# Designing a nanobody against a winged helix-turn-helix protein

The target was a winged helix-turn-helix domain-containing protein from Paraburkholderia.

Target sequence: MRATRTQLAGYDSMTGAKRCTQKQMILNLFYSPHMTLTRQEIADRTNLRLSSVCGRVRELIDGEALKVRGTQKCAATGVHNETLGLPAEVAA

Starting nanobody, numbered sequentially rather than by an antibody scheme: QLQLVESGGGLVQAGGSMRLSCAASGTSSINSMGWHRQAPGKQRELVAKIFDDPPYIDDSVKGRFTISRDNTKNTVYLQMNSLKVEDTAVYYCAAIDTDRNFRLYWGQGTQVTVSS

Predicted structure:
């Protein structure tokens, strides 16, 4: 049976298994190297909380499974949001 | 640690064929495997990737290249047919290791040279 640290309601801790599942959900969105998404777009498509997406994306970038590909300006707010995609270039 | 070892590169005439292999070694759970290439002075580009069906094949090589994976080993293959001079590049194997936080690993690369 799951320990209290894996229960969903109100619990602060993230389990390794839950984080692994979330990373897989996010990576599945990037089928093609032409696909780029902002963190909000990732959250919308996965139904993950934005805070969870931000954490998982940081981990995936640190591991080089995703890369910041550019920025996208929100027309409504003027805020620049990073766009993420598969690694397009690796300096040797 | 995950190690990726490419083999099968070399010199080939235009119109010829070549098969690249990449074996993953180490105790790991491998998510996706794929091939990238980098021509001199160009950015590294994704050529083909296999995780589930269907595999991704870049439009520039579709119909000429085929990617496959050996289900009994963590080995990925790139069959390259009807090779053109513009296919000349260093080809890198890449794999995502789920046991290591979905970290992307690269091989050292293998040179493919297509001569006219």

All structures and binding effects described here came from computation, not from measurement.

## 1. Design K49I

The substitution K49I, in the binder's CDR2, ranked lower than the starting design. Lys49 had donated a hydrogen bond to the backbone of target Phe30, in a loop. Isoleucine has no side-chain donor, which may explain the result, although the variant could not be placed reliably on the target. The starting design remained the current lead.

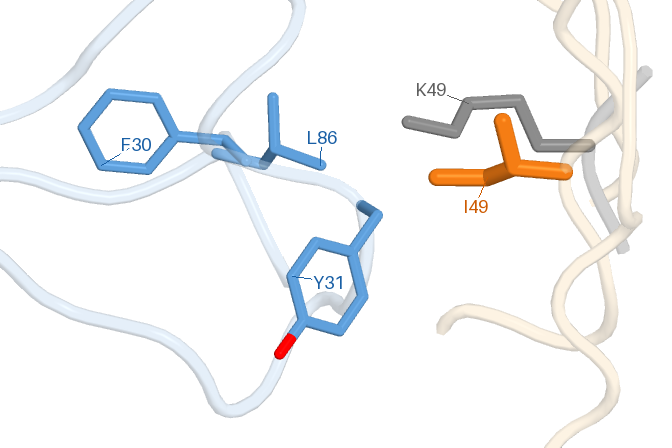
K49I is shown near target Phe30, Tyr31 and Leu86, with the old side chain in gray, the new one in orange and target residues in blue. Dashes in these pictures mark polar contacts in a single prediction; the text follows the consensus of the predictions, so the two can differ.

## 2. Design Y56Q

Y56Q, also in CDR2, was predicted to destabilize the complex and was dropped. Binder Tyr56 had rested against target Tyr31, Ser32 and Pro33. No dependable binding geometry emerged with glutamine, whose flexible, polar side chain probably could not replace the broad surface that an aromatic ring offered this loop.

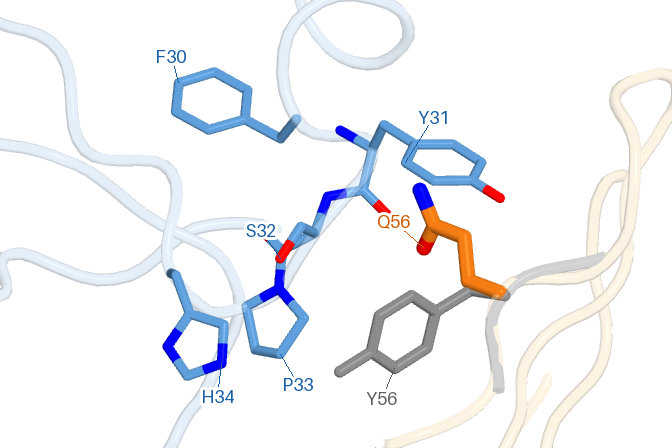
Y56Q is overlaid on the earlier design's pose, beside target Phe30, Tyr31, Ser32, Pro33 and His34.

## 3. Design S32E

With S32E in the binder's CDR1, the modelled interface improved greatly, and this design became the current lead. Neither serine nor glutamate made a persistent contact with the target. The gains appeared at binder Lys49, which now hydrogen-bonded to the backbone of target Tyr31 and lay against that residue. The longer, negatively charged side chain may have helped indirectly by positioning the binder's loops, but its own contacts did not explain the gain.

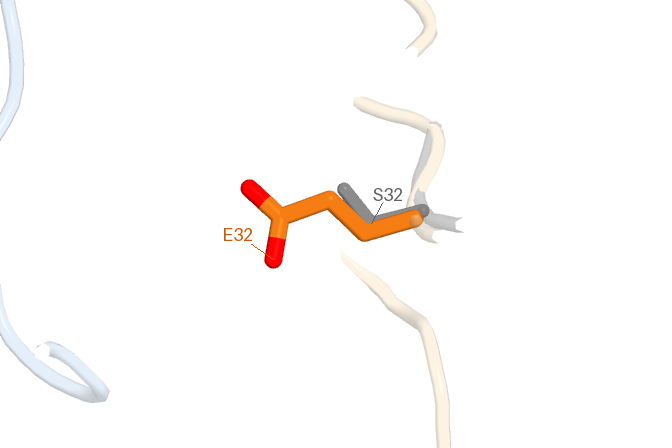
S32E is shown with no target residue near enough to draw.

## 4. Design F51W

The CDR2 substitution F51W was predicted to be strongly deleterious and was not kept. In the current lead, Phe51 lay against Gln24 on a target helix. Tryptophan preserved the aromatic character, yet the variant's position on the target was uncertain. Its larger ring system was possibly harder to accommodate there.

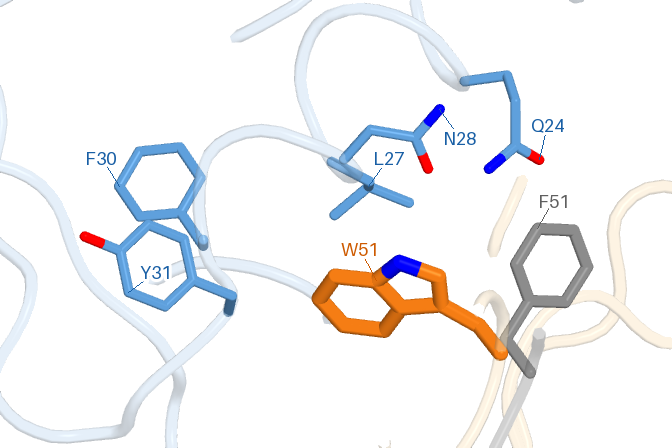
F51W is shown with target Gln24, Leu27, Asn28, Phe30 and Tyr31.

## 5. Design Y56T

Y56T ranked far lower than the current lead, which stayed in place. Binder Tyr56 had covered target Tyr31, Ser32 and Pro33, whereas the threonine variant gave no trustworthy arrangement. Threonine retains a hydroxyl group but is short and branched. Together with the glutamine result, this suggested that the loop favored the reach and flat face of the ring over polarity alone.

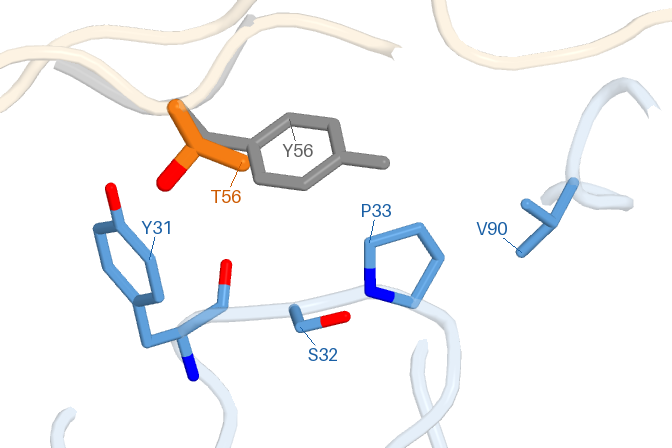
Y56T is superimposed on the earlier design's pose, with target Tyr31, Ser32, Pro33 and Val90.

## 6. Design N101W

The modelled interface deteriorated sharply with N101W in CDR3, so asparagine was retained. Binder Asn101 had only grazed target Lys23, and the tryptophan variant could not be positioned with confidence. Losing so light a contact hardly explained the result. A bulky, largely nonpolar ring may instead have disturbed CDR3, whose neighboring Phe102 had been nestled against target Cys20, Lys23, Leu27 and Leu60 in the starting design.

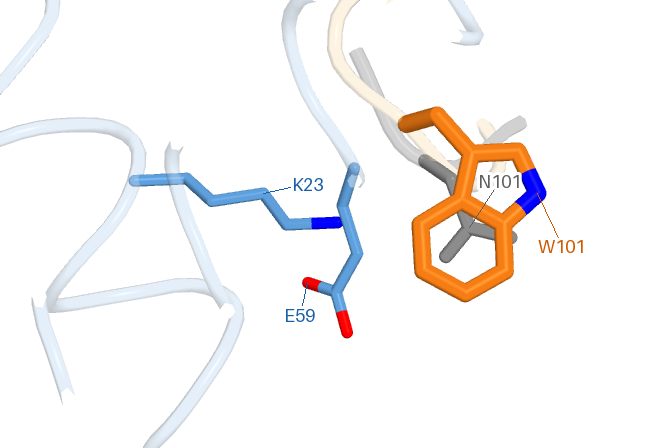
N101W is shown beside target Lys23 and Glu59.

## 7. Design N31T

N31T, in the binder's CDR1, was predicted to stabilize the complex. Asn31 had hydrogen-bonded to target Gln24, and threonine kept a hydrogen bond while also fitting closely against that residue. Its hydroxyl and methyl groups plausibly let one compact side chain do both jobs. Elsewhere, binder Ile96 came into contact with target Leu27, and binder Asn101 gained a hydrogen bond to target Lys23. The current lead now carried N31T and S32E.

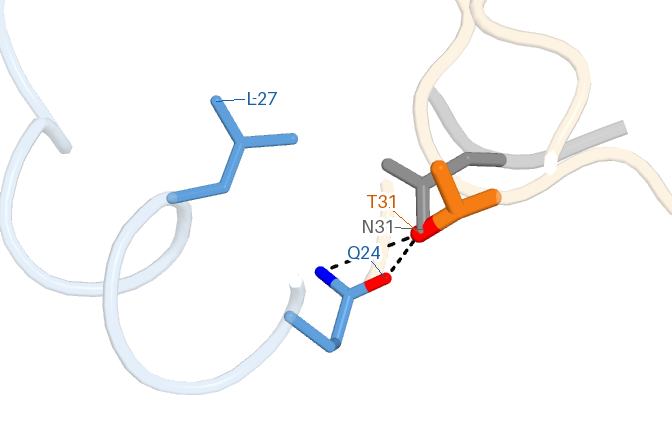
N31T is shown with target Gln24 and Leu27.

## 8. Design K49F

A large destabilization was predicted for K49F, and it was discarded. In the current lead, Lys49 hydrogen-bonded to the backbone of target Phe30 and Tyr31 while lying against Tyr31 and Leu86. The phenylalanine variant had no reliable binding mode. Although a ring might seem suited to these aromatic and nonpolar neighbors, it cannot donate hydrogen bonds to backbone carbonyls, and that was probably the greater need.

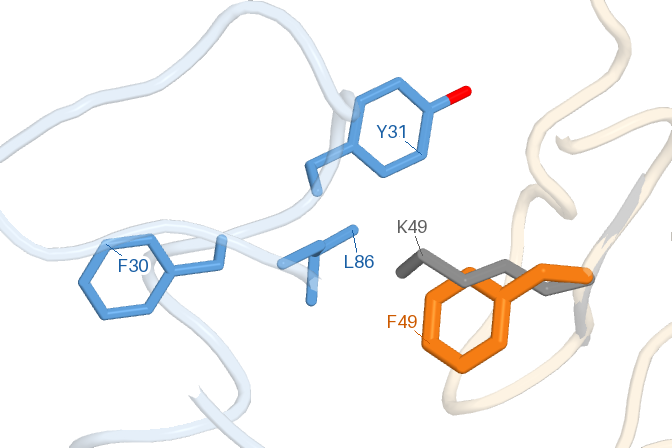
K49F is laid over the earlier design's pose, near target Phe30, Tyr31 and Leu86.

## 9. Design D53G

The design carrying D53G in CDR2 ranked lower and did not replace the current lead. Neither aspartate nor glycine engaged the target steadily. Even so, binder Lys49 and the backbone of binder Pro55 lost their hydrogen bonds to target Tyr31, and binder Phe51 lost contact with target Gln24. Glycine allows the backbone more freedom, so it may have loosened the loop that presented these residues.

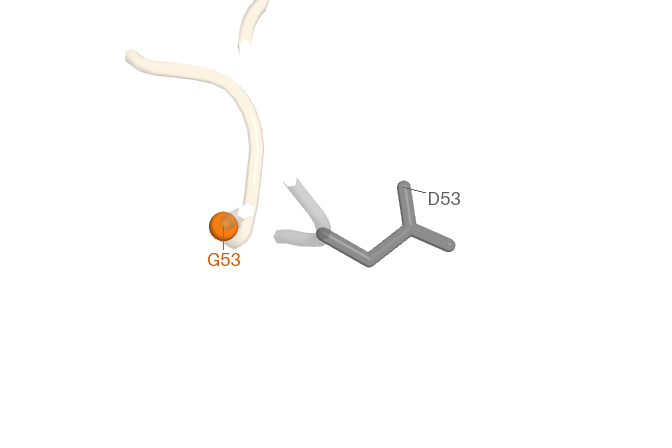
D53G is shown without target residues, none being close enough to include.

## 10. Design F51W

F51W, this time made in a binder containing Thr31, was predicted to be deleterious. Trp51 lay against target Gln24 as phenylalanine had, but binder Lys49 lost its hydrogen bond to the backbone of target Tyr31. The penalty was milder than in design 4, and both results fitted the idea that extra bulk disturbed the seating of CDR2. Phenylalanine was kept.

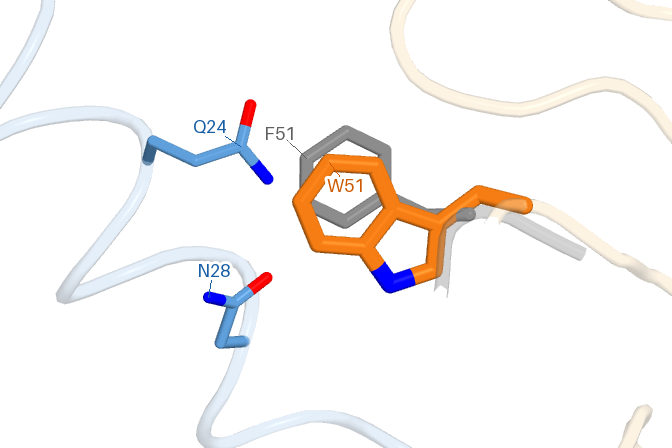
F51W is shown next to target Gln24 and Asn28.

## 11. Design E32R

Reversing a CDR1 charge with E32R made the modelled interface deteriorate markedly. Binder Glu32 had only brushed target Leu27, whereas arginine pressed against it and hydrogen-bonded to target Asn28. However, binder Thr31 lost its hydrogen bond to target Gln24, and binder Lys49 lost its bond to the backbone of target Phe30 along with its packing against Tyr31. The long, positive side chain apparently gained local contacts at the expense of more valuable ones. The current lead kept glutamate.

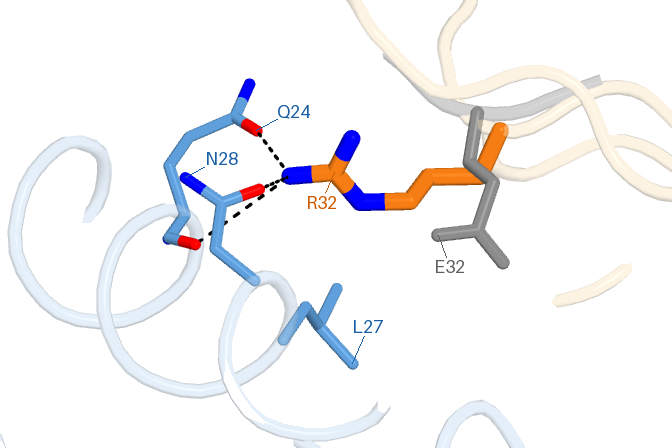
E32R is shown with target Gln24, Leu27 and Asn28.

## 12. Design K49W

K49W ranked far lower than the current lead and was set aside. Binder Lys49 had bonded to the backbone of target Phe30 and Tyr31 and touched Leu86, while tryptophan yielded no convincing placement. Isoleucine, phenylalanine and tryptophan had now all fallen short, suggesting that hydrophobic bulk could not stand in for a slender chain tipped with a charged donor. Tryptophan does have a ring NH, but it is neutral and rigidly held.

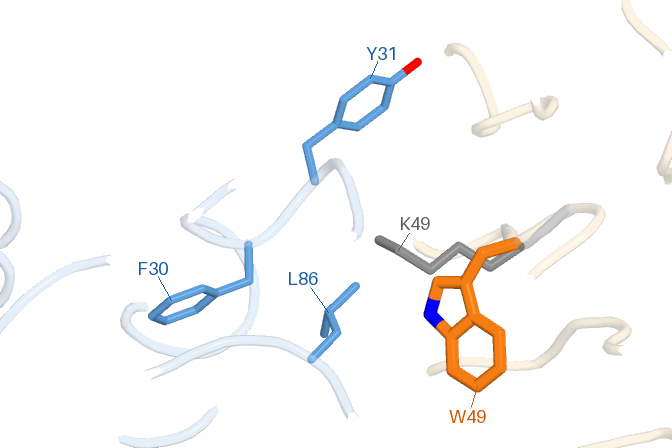
K49W is overlaid on the earlier design's pose, with target Phe30, Tyr31 and Leu86.

## 13. Design T31L

In CDR1, T31L was predicted to destabilize the complex severely, and threonine stayed. Binder Thr31 had combined a hydrogen bond with close packing at target Gln24. How the leucine variant would sit was unclear. Unlike asparagine and threonine, leucine has no polar side-chain group, so it probably offered bulk where a small hydrogen-bonding partner was preferred.

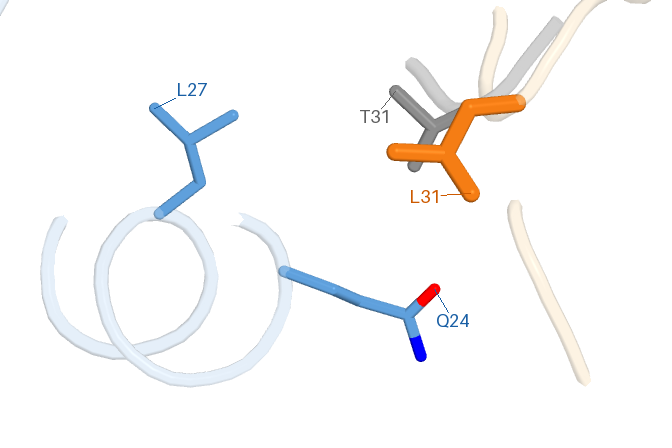
T31L is shown near target Gln24 and Leu27.

## 14. Design R100S

The CDR3 substitution R100S was predicted to be beneficial, and it joined N31T and S32E in the current lead. Neither arginine nor serine held a lasting contact with the target, so the contacts left the improvement unexplained. Removing a long, positive side chain might have changed the loop's preferred shape or eased repulsion from basic target residues.

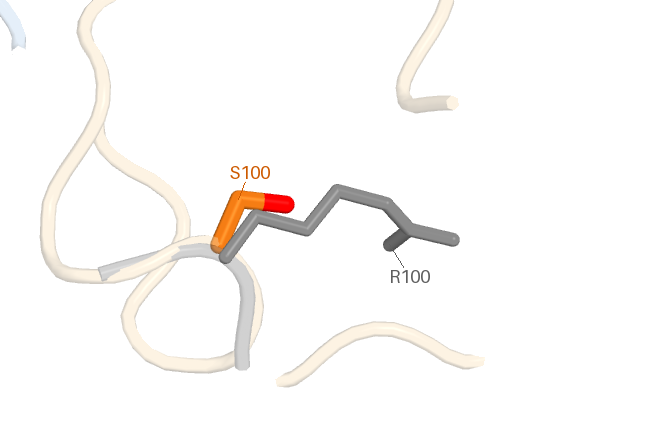
R100S is shown with no target residue within drawing range.

## 15. Design T98D

With T98D in CDR3, the design ranked far lower, and the current lead was unchanged. Binder Thr98 had sat against Cys20 in a target helix, whereas aspartate made no sustained contact. A charged carboxylate is costly to strip of water and was probably a poor partner for the fairly nonpolar cysteine. New contacts of binder Arg44 with target Glu89 and binder Leu104 with target Pro87 did not compensate.

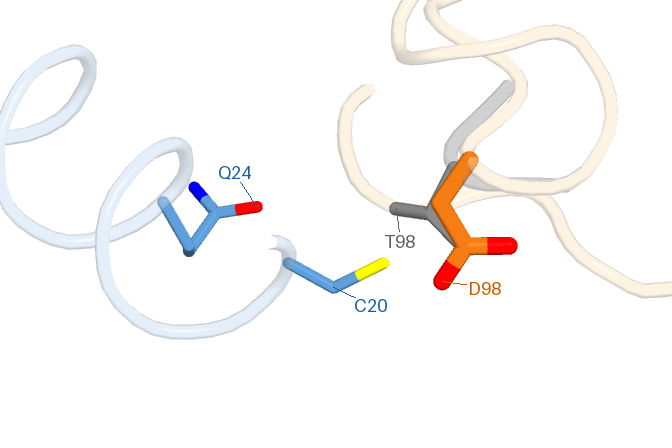
T98D is shown beside target Cys20 and Gln24.

## 16. Design P55S

The modelled interface deteriorated with P55S in CDR2, which was not carried forward. The backbone of binder Pro55 had hydrogen-bonded to target Tyr31, but serine kept no consistent contact. Target Tyr31 also lost its backbone hydrogen bond from binder Lys49 and its packing with binder Lys49 and Tyr56. Because proline restricts the backbone, it likely held CDR2 in a shape that matched this target loop.

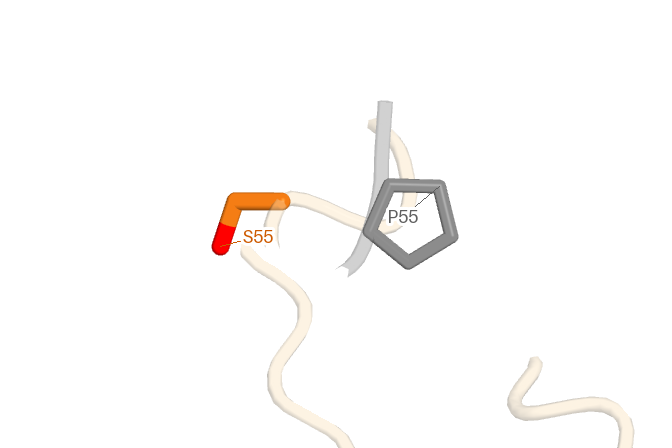
P55S is shown with no target residue close enough to appear.

## The final design

The best design overall was design 14, which combined N31T, S32E and R100S. It ranked far higher than the starting nanobody, although confidence in its predicted interface was only moderate.

Final sequence: QLQLVESGGGLVQAGGSMRLSCAASGTSSITEMGWHRQAPGKQRELVAKIFDDPPYIDDSVKGRFTISRDNTKNTVYLQMNSLKVEDTAVYYCAAIDTDSNFRLYWGQGTQVTVSS

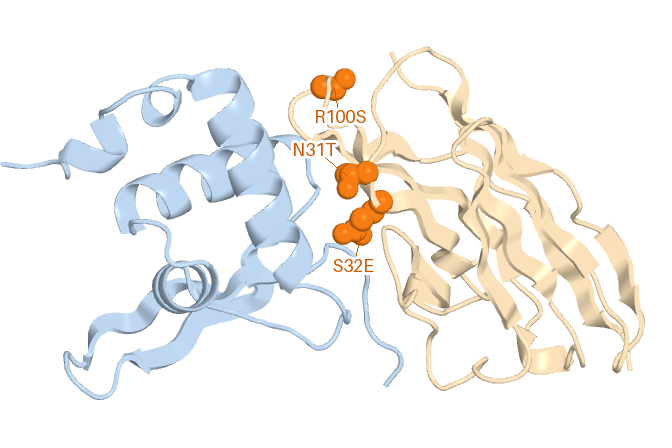
The whole final complex is shown with the target in pale blue, the binder in pale orange and the side chains changed by N31T, S32E and R100S as orange spheres.

## What this target wants from a binder

At the target loop from Phe30 to Pro33, the predictions favored a flexible, charged donor at binder position 49 and an aromatic ring at position 56, supplied by lysine and tyrosine. Binder Asp53 and Pro55 were also preferred, probably for maintaining the shape of CDR2.

Along the target's helical surface, they favored a compact hydrogen-bonding residue, Thr31, and a ring of moderate size, Phe51, against target Gln24, with the uncharged binder Thr98 against target Cys20. Glutamate was the best residue tried at binder position 32 and lay against target Leu27 in the final model, while serine outranked arginine at binder position 100.

Other contacts were modelled but never tested by substitution. Binder Phe102 sat among target Cys20, Lys23, Gln24, Leu27 and Leu60, and binder Leu104 and framework Arg44 made backbone hydrogen bonds with target Gly63 and Glu89, respectively.

In the binder, the predictions disfavored hydrophobic replacements at 31 and 49, tryptophan at 51 and 101, loss of the ring at 56, arginine at 32, aspartate at 98, and substitutions likely to loosen CDR2. Overall, they favored designs that preserved the hydrogen bonds to target Gln24 and to the backbone of target Phe30 and Tyr31.